Student: The target is ferrous iron transport protein A from the TACK group: MGRRQHKGVRRHHRRRIDNAVPLTSISEGEKATVVCAIGGRGLVRRLAEMGLTPGTKIKVLRKGILGGPVEIEVRGVSLALGHGVASKVFVKTRNAAEANE

The starting minibinder is: MKVELYVNKKPVAVMEEGKDSIELPVPFDEDSVLEVYIPKIRVTFLFDYEGVGRTYDLWGVMIIIKQDKNGKIIVDVVPDPSQ

Predicted complex (target, then binder):
């Protein structure tokens, strides 16, 4: 008997940190899903207000050279994150998230 | 080109690229967020306090955030001469 009805079971709890990488490690043109942001309350709140919340899909549009900013698309809007900010946003690739379901 | 500055979502200044730098008229600390919006390219840059003391070299612009001897935060936005 297949277990297809279990596709939506609690997989998020098992992968909070396992495959999360800093946004700065994602290449231009790649898509990712936000896992969390770590930083001061003002920063985390502002990122959430701009749509960077757990589960949100983003695409890296451009990256500056040598620790430059990371420009992303989130919910159809472009946002450039300073390297310090981008290094505090943790994401995962879609392949890892969907392969187990 | 015009540049709009916001601290914690509040507008604090409008400056022109390549003109005099601007002193942030409000406190900027570890809980603060600086937004630099460039309408011509429709991009918002977000910086936290770790951005103080750094220069951010971007395609077409260079953003400089520094702290003076009195603890005031100075922002300068200059054109990138190669872009």
């Amino acid at each position: 008997m297949g277990r297809r009805q279990h596709k939506g079971v609690r997989r998020h709890h098992r992968r909070r940190i396992d495959n999360a990488v800093p946004l700065t490690s994602i290449s231009e043109g790649e898509k990712a899903t936000v896992v969390c942001a770590i930083g001061g309350r003002g920063l985390v709140r502002r990122l959430a207000e701009m749509g960077l919340t757990p589960g949100t899909k983003i695409k890296v549009l451009r990256k500056g050279i040598l620790g430059g900013p990371v420009e992303i698309e989130v919910r159809g809007v472009s946002l450039a994150l300073g390297h310090g900010v981008a290094s505090k946003v943790f994401v995962k690739t879609r392949n890892a998230a969907e392969a187990n379901e | 080109m015009k540049v709009e500055l916001y601290v914690n979502k509040k507008p604090v200044a409008v400056m022109e690229e390549g003109k005099d730098s601007i002193e942030l008229p409000v406190p900027f600390d570890e809980d603060s967020v600086l937004e630099v919006y460039i309408p011509k390219i429709r991009v918002t840059f977000l910086f936290d306090y770790e951005g103080v003391g750094r220069t951010y070299d971007l395609w077409g612009v260079m953003i400089i955030i520094k702290q003076d001897k009195n603890g005031k935060i100075i922002v300068d936005v200059v054109p990138d001469p190669s872009q």

All structures and binding effects here are computed, and would need experiments to confirm them.

How would the binder edit F45W change the interaction with the target?

Tutor: It likely wouldn't change it. On the binder's strand, F45 rests against target A80. Tryptophan also reaches target P69, but with no predicted gain, so F45 stays.

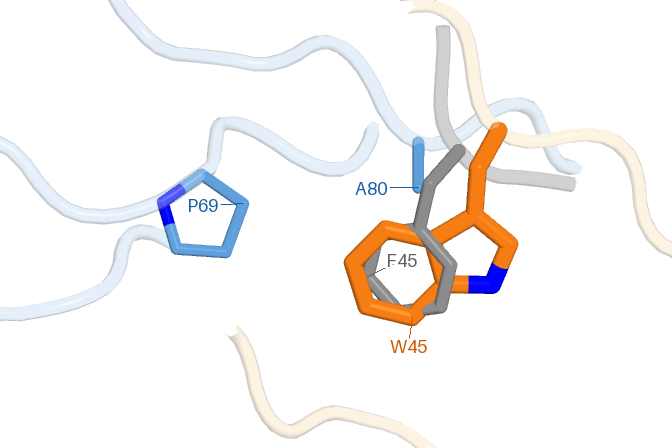
F45W beside target P69 and A80, with the old side chain gray, the new one orange and target residues blue. These views use one predicted model apiece and draw its polar contacts as dashes; a bond that most other predictions lack is treated as absent in the text.

Student: Any binding benefit from V33A with E35K?

Tutor: None. The pair is a large predicted liability and is dropped. Binder V33 lay against target helix residues L43 and R46, while binder E35 formed a salt bridge with that arginine. The variant has no reliable pose. Lost packing and charge repulsion are plausible causes, but neither edit is isolated.

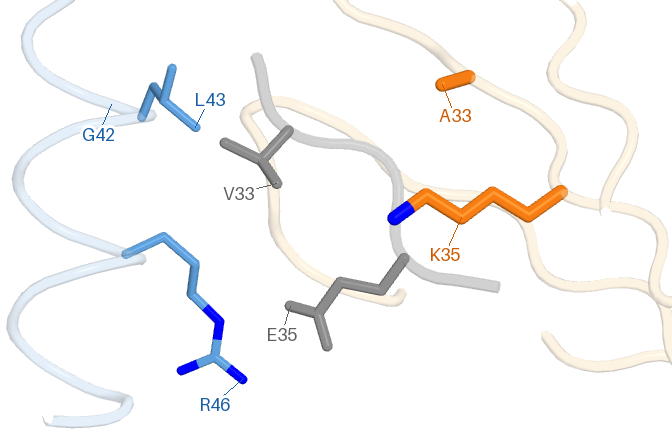
V33A and E35K, overlaid on the earlier pose, near target G42, L43 and R46.

Student: Say what G51D does to the interaction.

Tutor: It is predicted to tighten it, giving the best design so far. The loop glycine had no lasting contact. Aspartate meets target G82 and hydrogen-bonds to the backbone of H83 and G84. These begin a target helix, where exposed backbone NH groups probably suit a negative side chain.

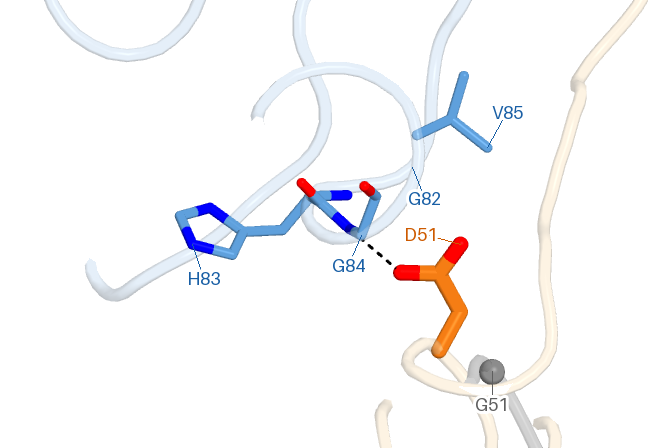
G51D beside target G82, H83, G84 and V85.

Student: Categorise F47Y with Y56N: affinity-enhancing, affinity-reducing, or affinity-neutral.

Tutor: Affinity-neutral, as modelled, so neither is kept. Binder Y47 covers target G82 as phenylalanine did. Binder N56 retains target P69 but gives up G68, G82 and a hydrogen bond to the H83 backbone, suggesting that those contacts add little.

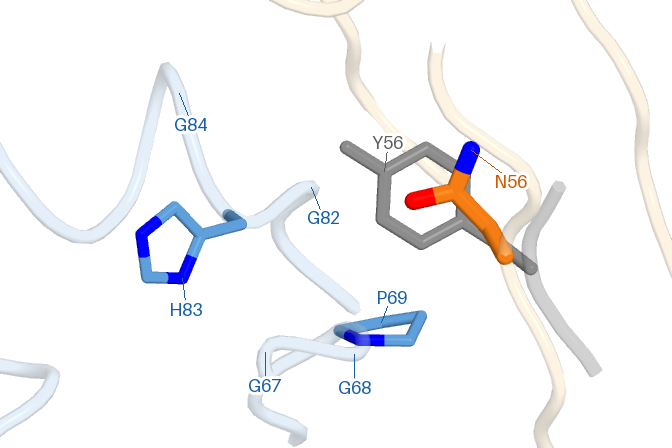
Y56N near target G68, P69, G82 and H83.

Student: What's the effect of V33F with D57R on binding?

Tutor: Positive, by prediction, and both carry forward. Binder F33 meets the same target G42, L43 and R46 as valine, while position 57 only grazes target P69 before and after. Binder L46 also trades target M50 for L43, L47 and V85. The larger ring may seat the binder better against the helix, though the credit belongs to the pair.

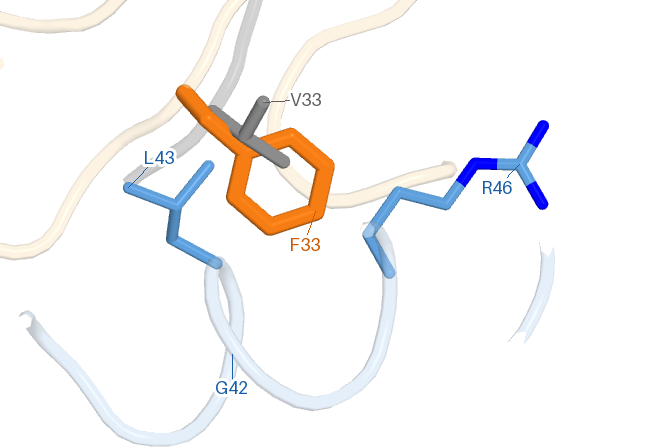
V33F against target G42, L43 and R46.

Student: How would Y56L change the interaction?

Tutor: Little change is expected, so Y56 stays. Leucine keeps target G68 and P69 and loses G82. This strand position does not appear to need a ring.

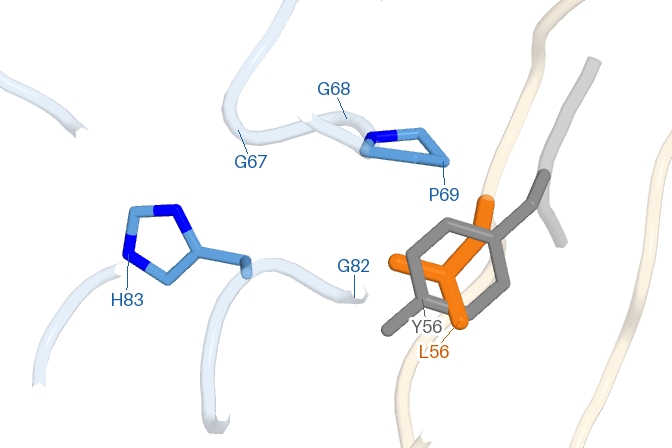
Y56L near target G68, P69, G82 and H83.

Student: Any binding benefit from L46K?

Tutor: None. It is a severe predicted liability and is discarded. Binder L46 nestles among target L43, L47, L81 and V85, while its backbone hydrogen-bonds to target A80 and G82. Lysine yields no dependable placement, probably because burying a charge in this hydrophobic patch is costly.

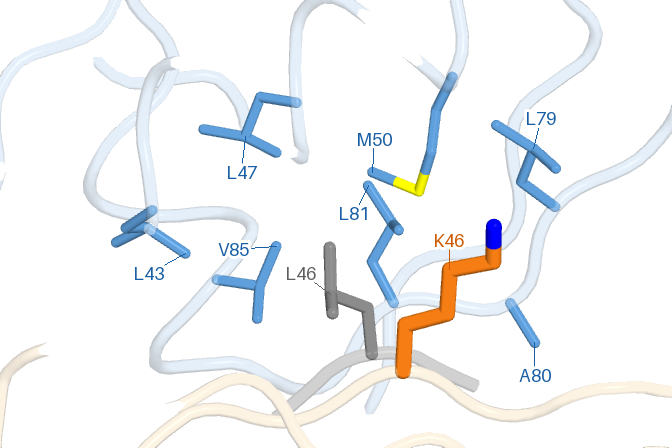
L46K among target L43, L47, M50, L81 and V85.

Student: Say what D51N does to the interaction.

Tutor: It loosens the modelled interaction greatly, so D51 stays. Aspartate held the backbone of target H83 and G84, whereas the asparagine variant cannot be placed with confidence. The two are similar in size, which suggests that the negative charge, or having both oxygens as acceptors, matters here.

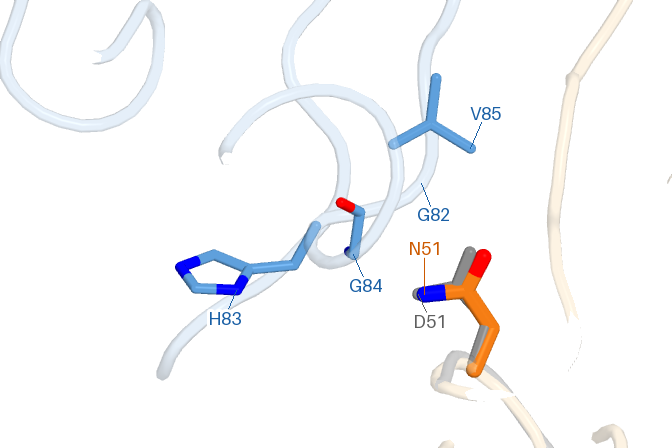
D51N beside target G82, H83, G84 and V85.

Student: Categorise V43L with E50D by its effect on affinity.

Tutor: Strongly affinity-enhancing in the predictions, making this the best design so far. Binder V43 only brushed target A80, but leucine spreads across target E71, S78, L79 and A80. Binder D50 preserves glutamate's salt bridge to target K88. Fuller coverage of the target's strands is a plausible explanation, although this round does not separate the edits.

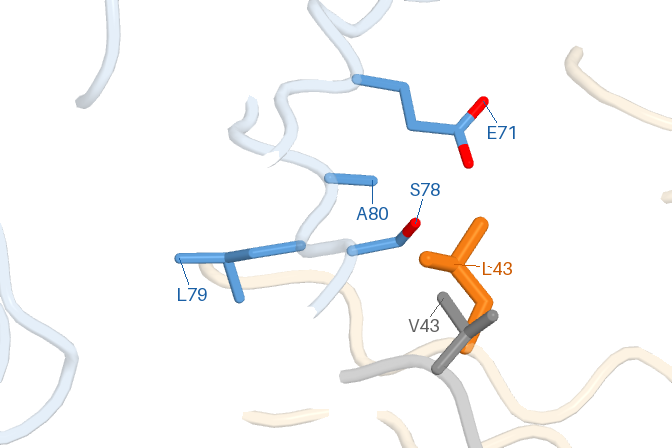
Binder V43L against target E71, S78, L79 and A80.

Student: What's the effect of L58K on binding?

Tutor: Negative, as computed, so L58 remains. Leucine lies against target R62 and P69, while lysine merely skims target K63 and P69. It probably sacrifices packing while bringing a positive charge toward an already positive patch.

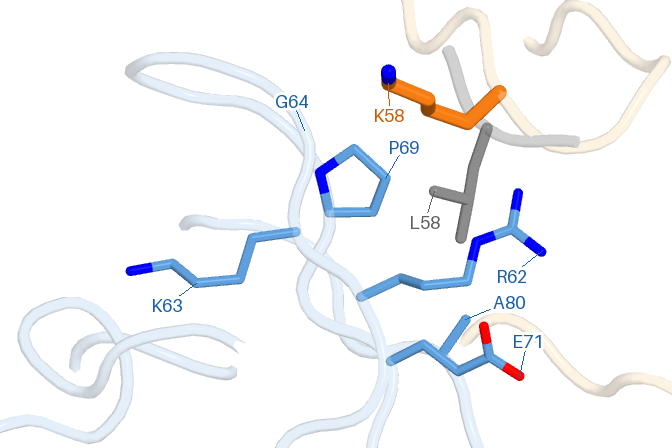
L58K near target R62, K63, P69 and E71.

Student: How would F47W change the interaction?

Tutor: It is predicted to weaken it sharply, and is not kept. Binder F47 sits on target G82. Tryptophan leaves that spot and hardly reaches target V85, and binder L46 loses target L43 and L47. Since tyrosine was tolerated in a paired edit, the double ring may simply be too bulky.

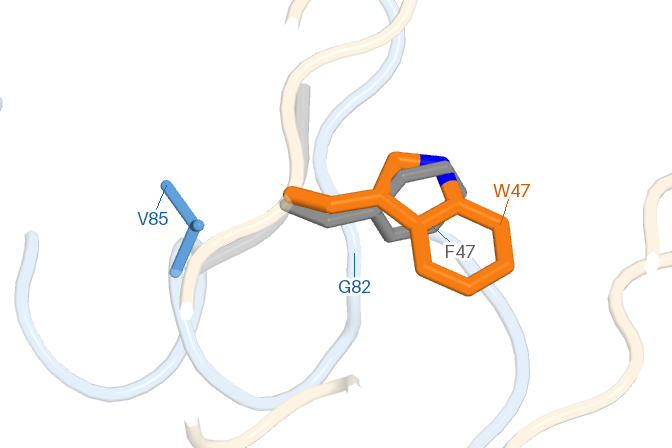
F47W beside target G82 and V85.

Student: Any binding benefit from Y56A?

Tutor: Yes, a predicted benefit, and it carries forward. Alanine keeps target P69 while shedding tyrosine's contacts with target G68, G82 and H83, and binder D50 now touches target G84. The contacts do not readily explain the gain. With asparagine and leucine roughly neutral in earlier designs, perhaps only a very small side chain lets the neighbouring loop settle.

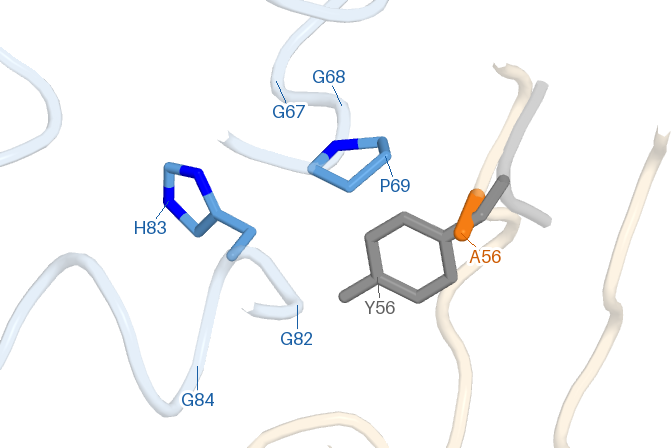
Y56A near target G68, P69, G82, H83 and G84.

Student: Say what K9G with F33Y does to the interaction.

Tutor: Nothing notable; the predicted interaction holds, and neither edit is adopted. Removing binder K9 loses a salt bridge to target E49 but also takes a like charge away from target R46, so the effects may cancel. Binder Y33 keeps phenylalanine's partners, target G42, L43 and R46.

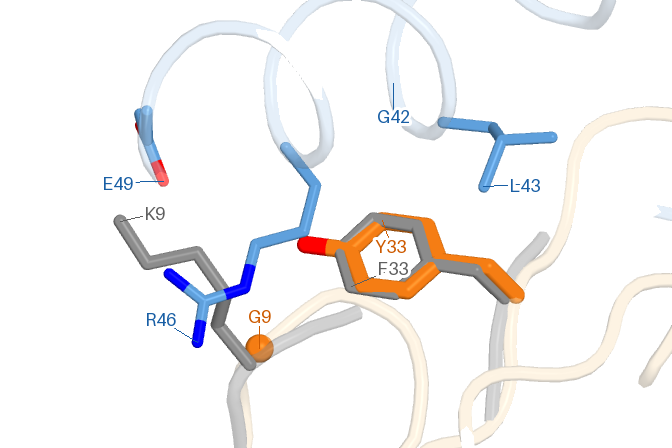
F33Y and K9G near target G42, L43, R46 and E49.

Student: Which affinity category fits A13E with V36I?

Tutor: Affinity-neutral, by prediction. Neither strand position makes lasting contact with the target before or after, and the best design so far is unchanged.

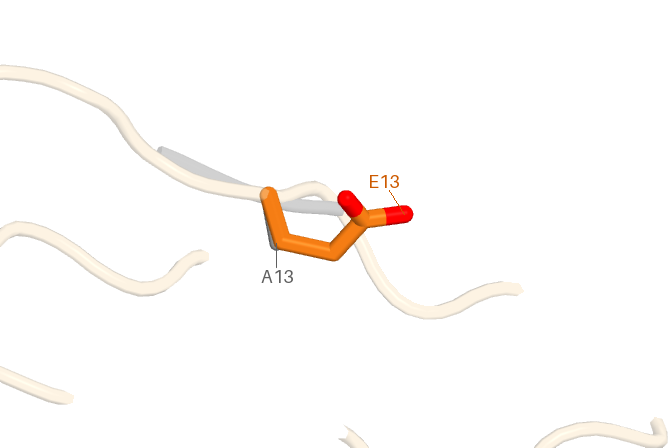
A13E, with no target residue close enough to be drawn.

Student: What's the effect of F33L on binding?

Tutor: Neutral, as modelled, so F33 stays. Leucine retains target L43 and R46 but misses G42, and binder L46 and D48 lose some contact with that helix. An aromatic ring seems optional at position 33.

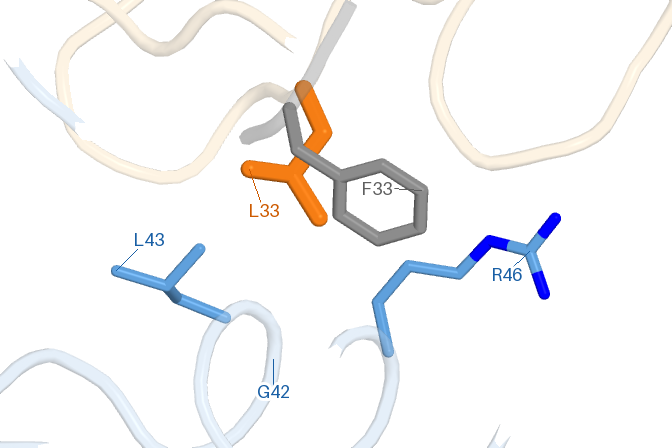
F33L beside target G42, L43 and R46.

Student: How would D48Y with L58M change the interaction?

Tutor: The predicted interaction stays about the same, and neither is kept. At binder position 48, tyrosine exchanges the salt bridge with target K88 for packing against target G39 and K88 and a hydrogen bond to the G40 backbone. Binder M58 adds target K63 and E71 to R62 and P69. Touching more residues need not improve a design.

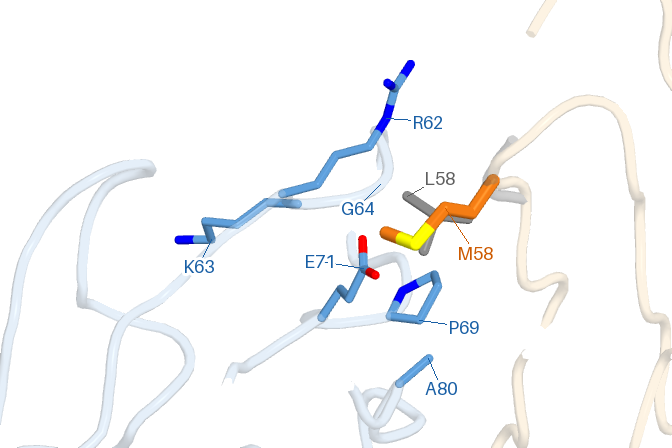
L58M near target R62, K63, P69 and E71.

Student: Any binding benefit from D48A with R54S?

Tutor: No benefit and no harm are predicted, so both are left out. Binder A48 still touches target L43 but loses V85 and the K88 salt bridge. Binder S54 gives up arginine's contact with target H83. These contacts look dispensable, perhaps partly because binder D50 also pairs with target K88.

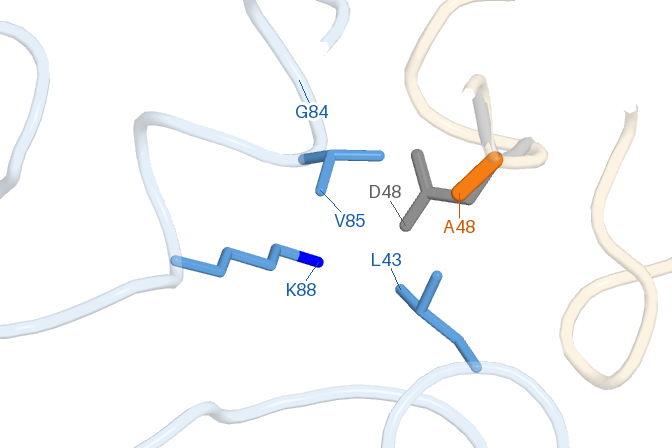
D48A near target L43, G84, V85 and K88.

Student: Which design is best overall?

Tutor: The one carrying V33F, V43L, E50D, G51D, Y56A and D57R. It has a confidently modelled interface and is predicted to bind far better than the start: MKVELYVNKKPVAVMEEGKDSIELPVPFDEDSFLEVYIPKIRLTFLFDYDDVGRTARLWGVMIIIKQDKNGKIIVDVVPDPSQ

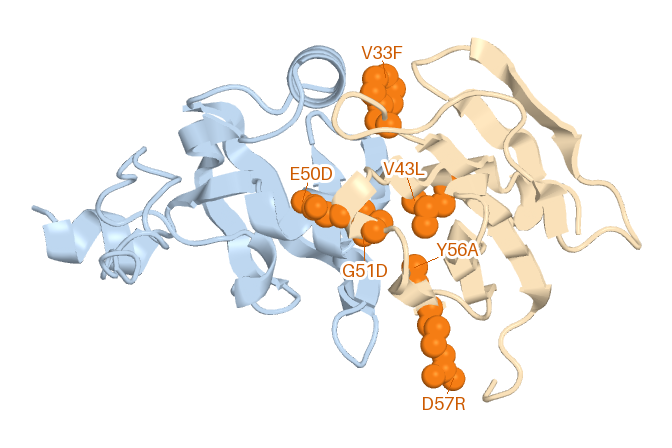
The final complex, with the target pale blue, the binder pale orange and side chains that differ from the start as orange spheres.

Student: What does this target want from a binder?

Tutor: The predictions favor a binder strand whose T44 and L46 pair with the target backbone at A80 and G82. Along it, they favor leucine at 46 in the hydrophobic patch and a single aromatic ring at 47 over target G82. Leucine at binder 43, covering the target's strands, is favored together with aspartate at 50 facing target K88.

Beyond that strand, they favor aspartate at binder 51 against the start of the target helix, a small alanine at 56, and leucine or methionine at 58. Near target R46, they favor a sizeable hydrophobic or aromatic side chain at binder 33 and probably an acid at 35. Binder positions 9, 48 and 54 appear more forgiving.

The binder edits to avoid are lysine at 46 or 58, tryptophan at 47, asparagine at 51, and shrinking 33 while reversing the charge at 35.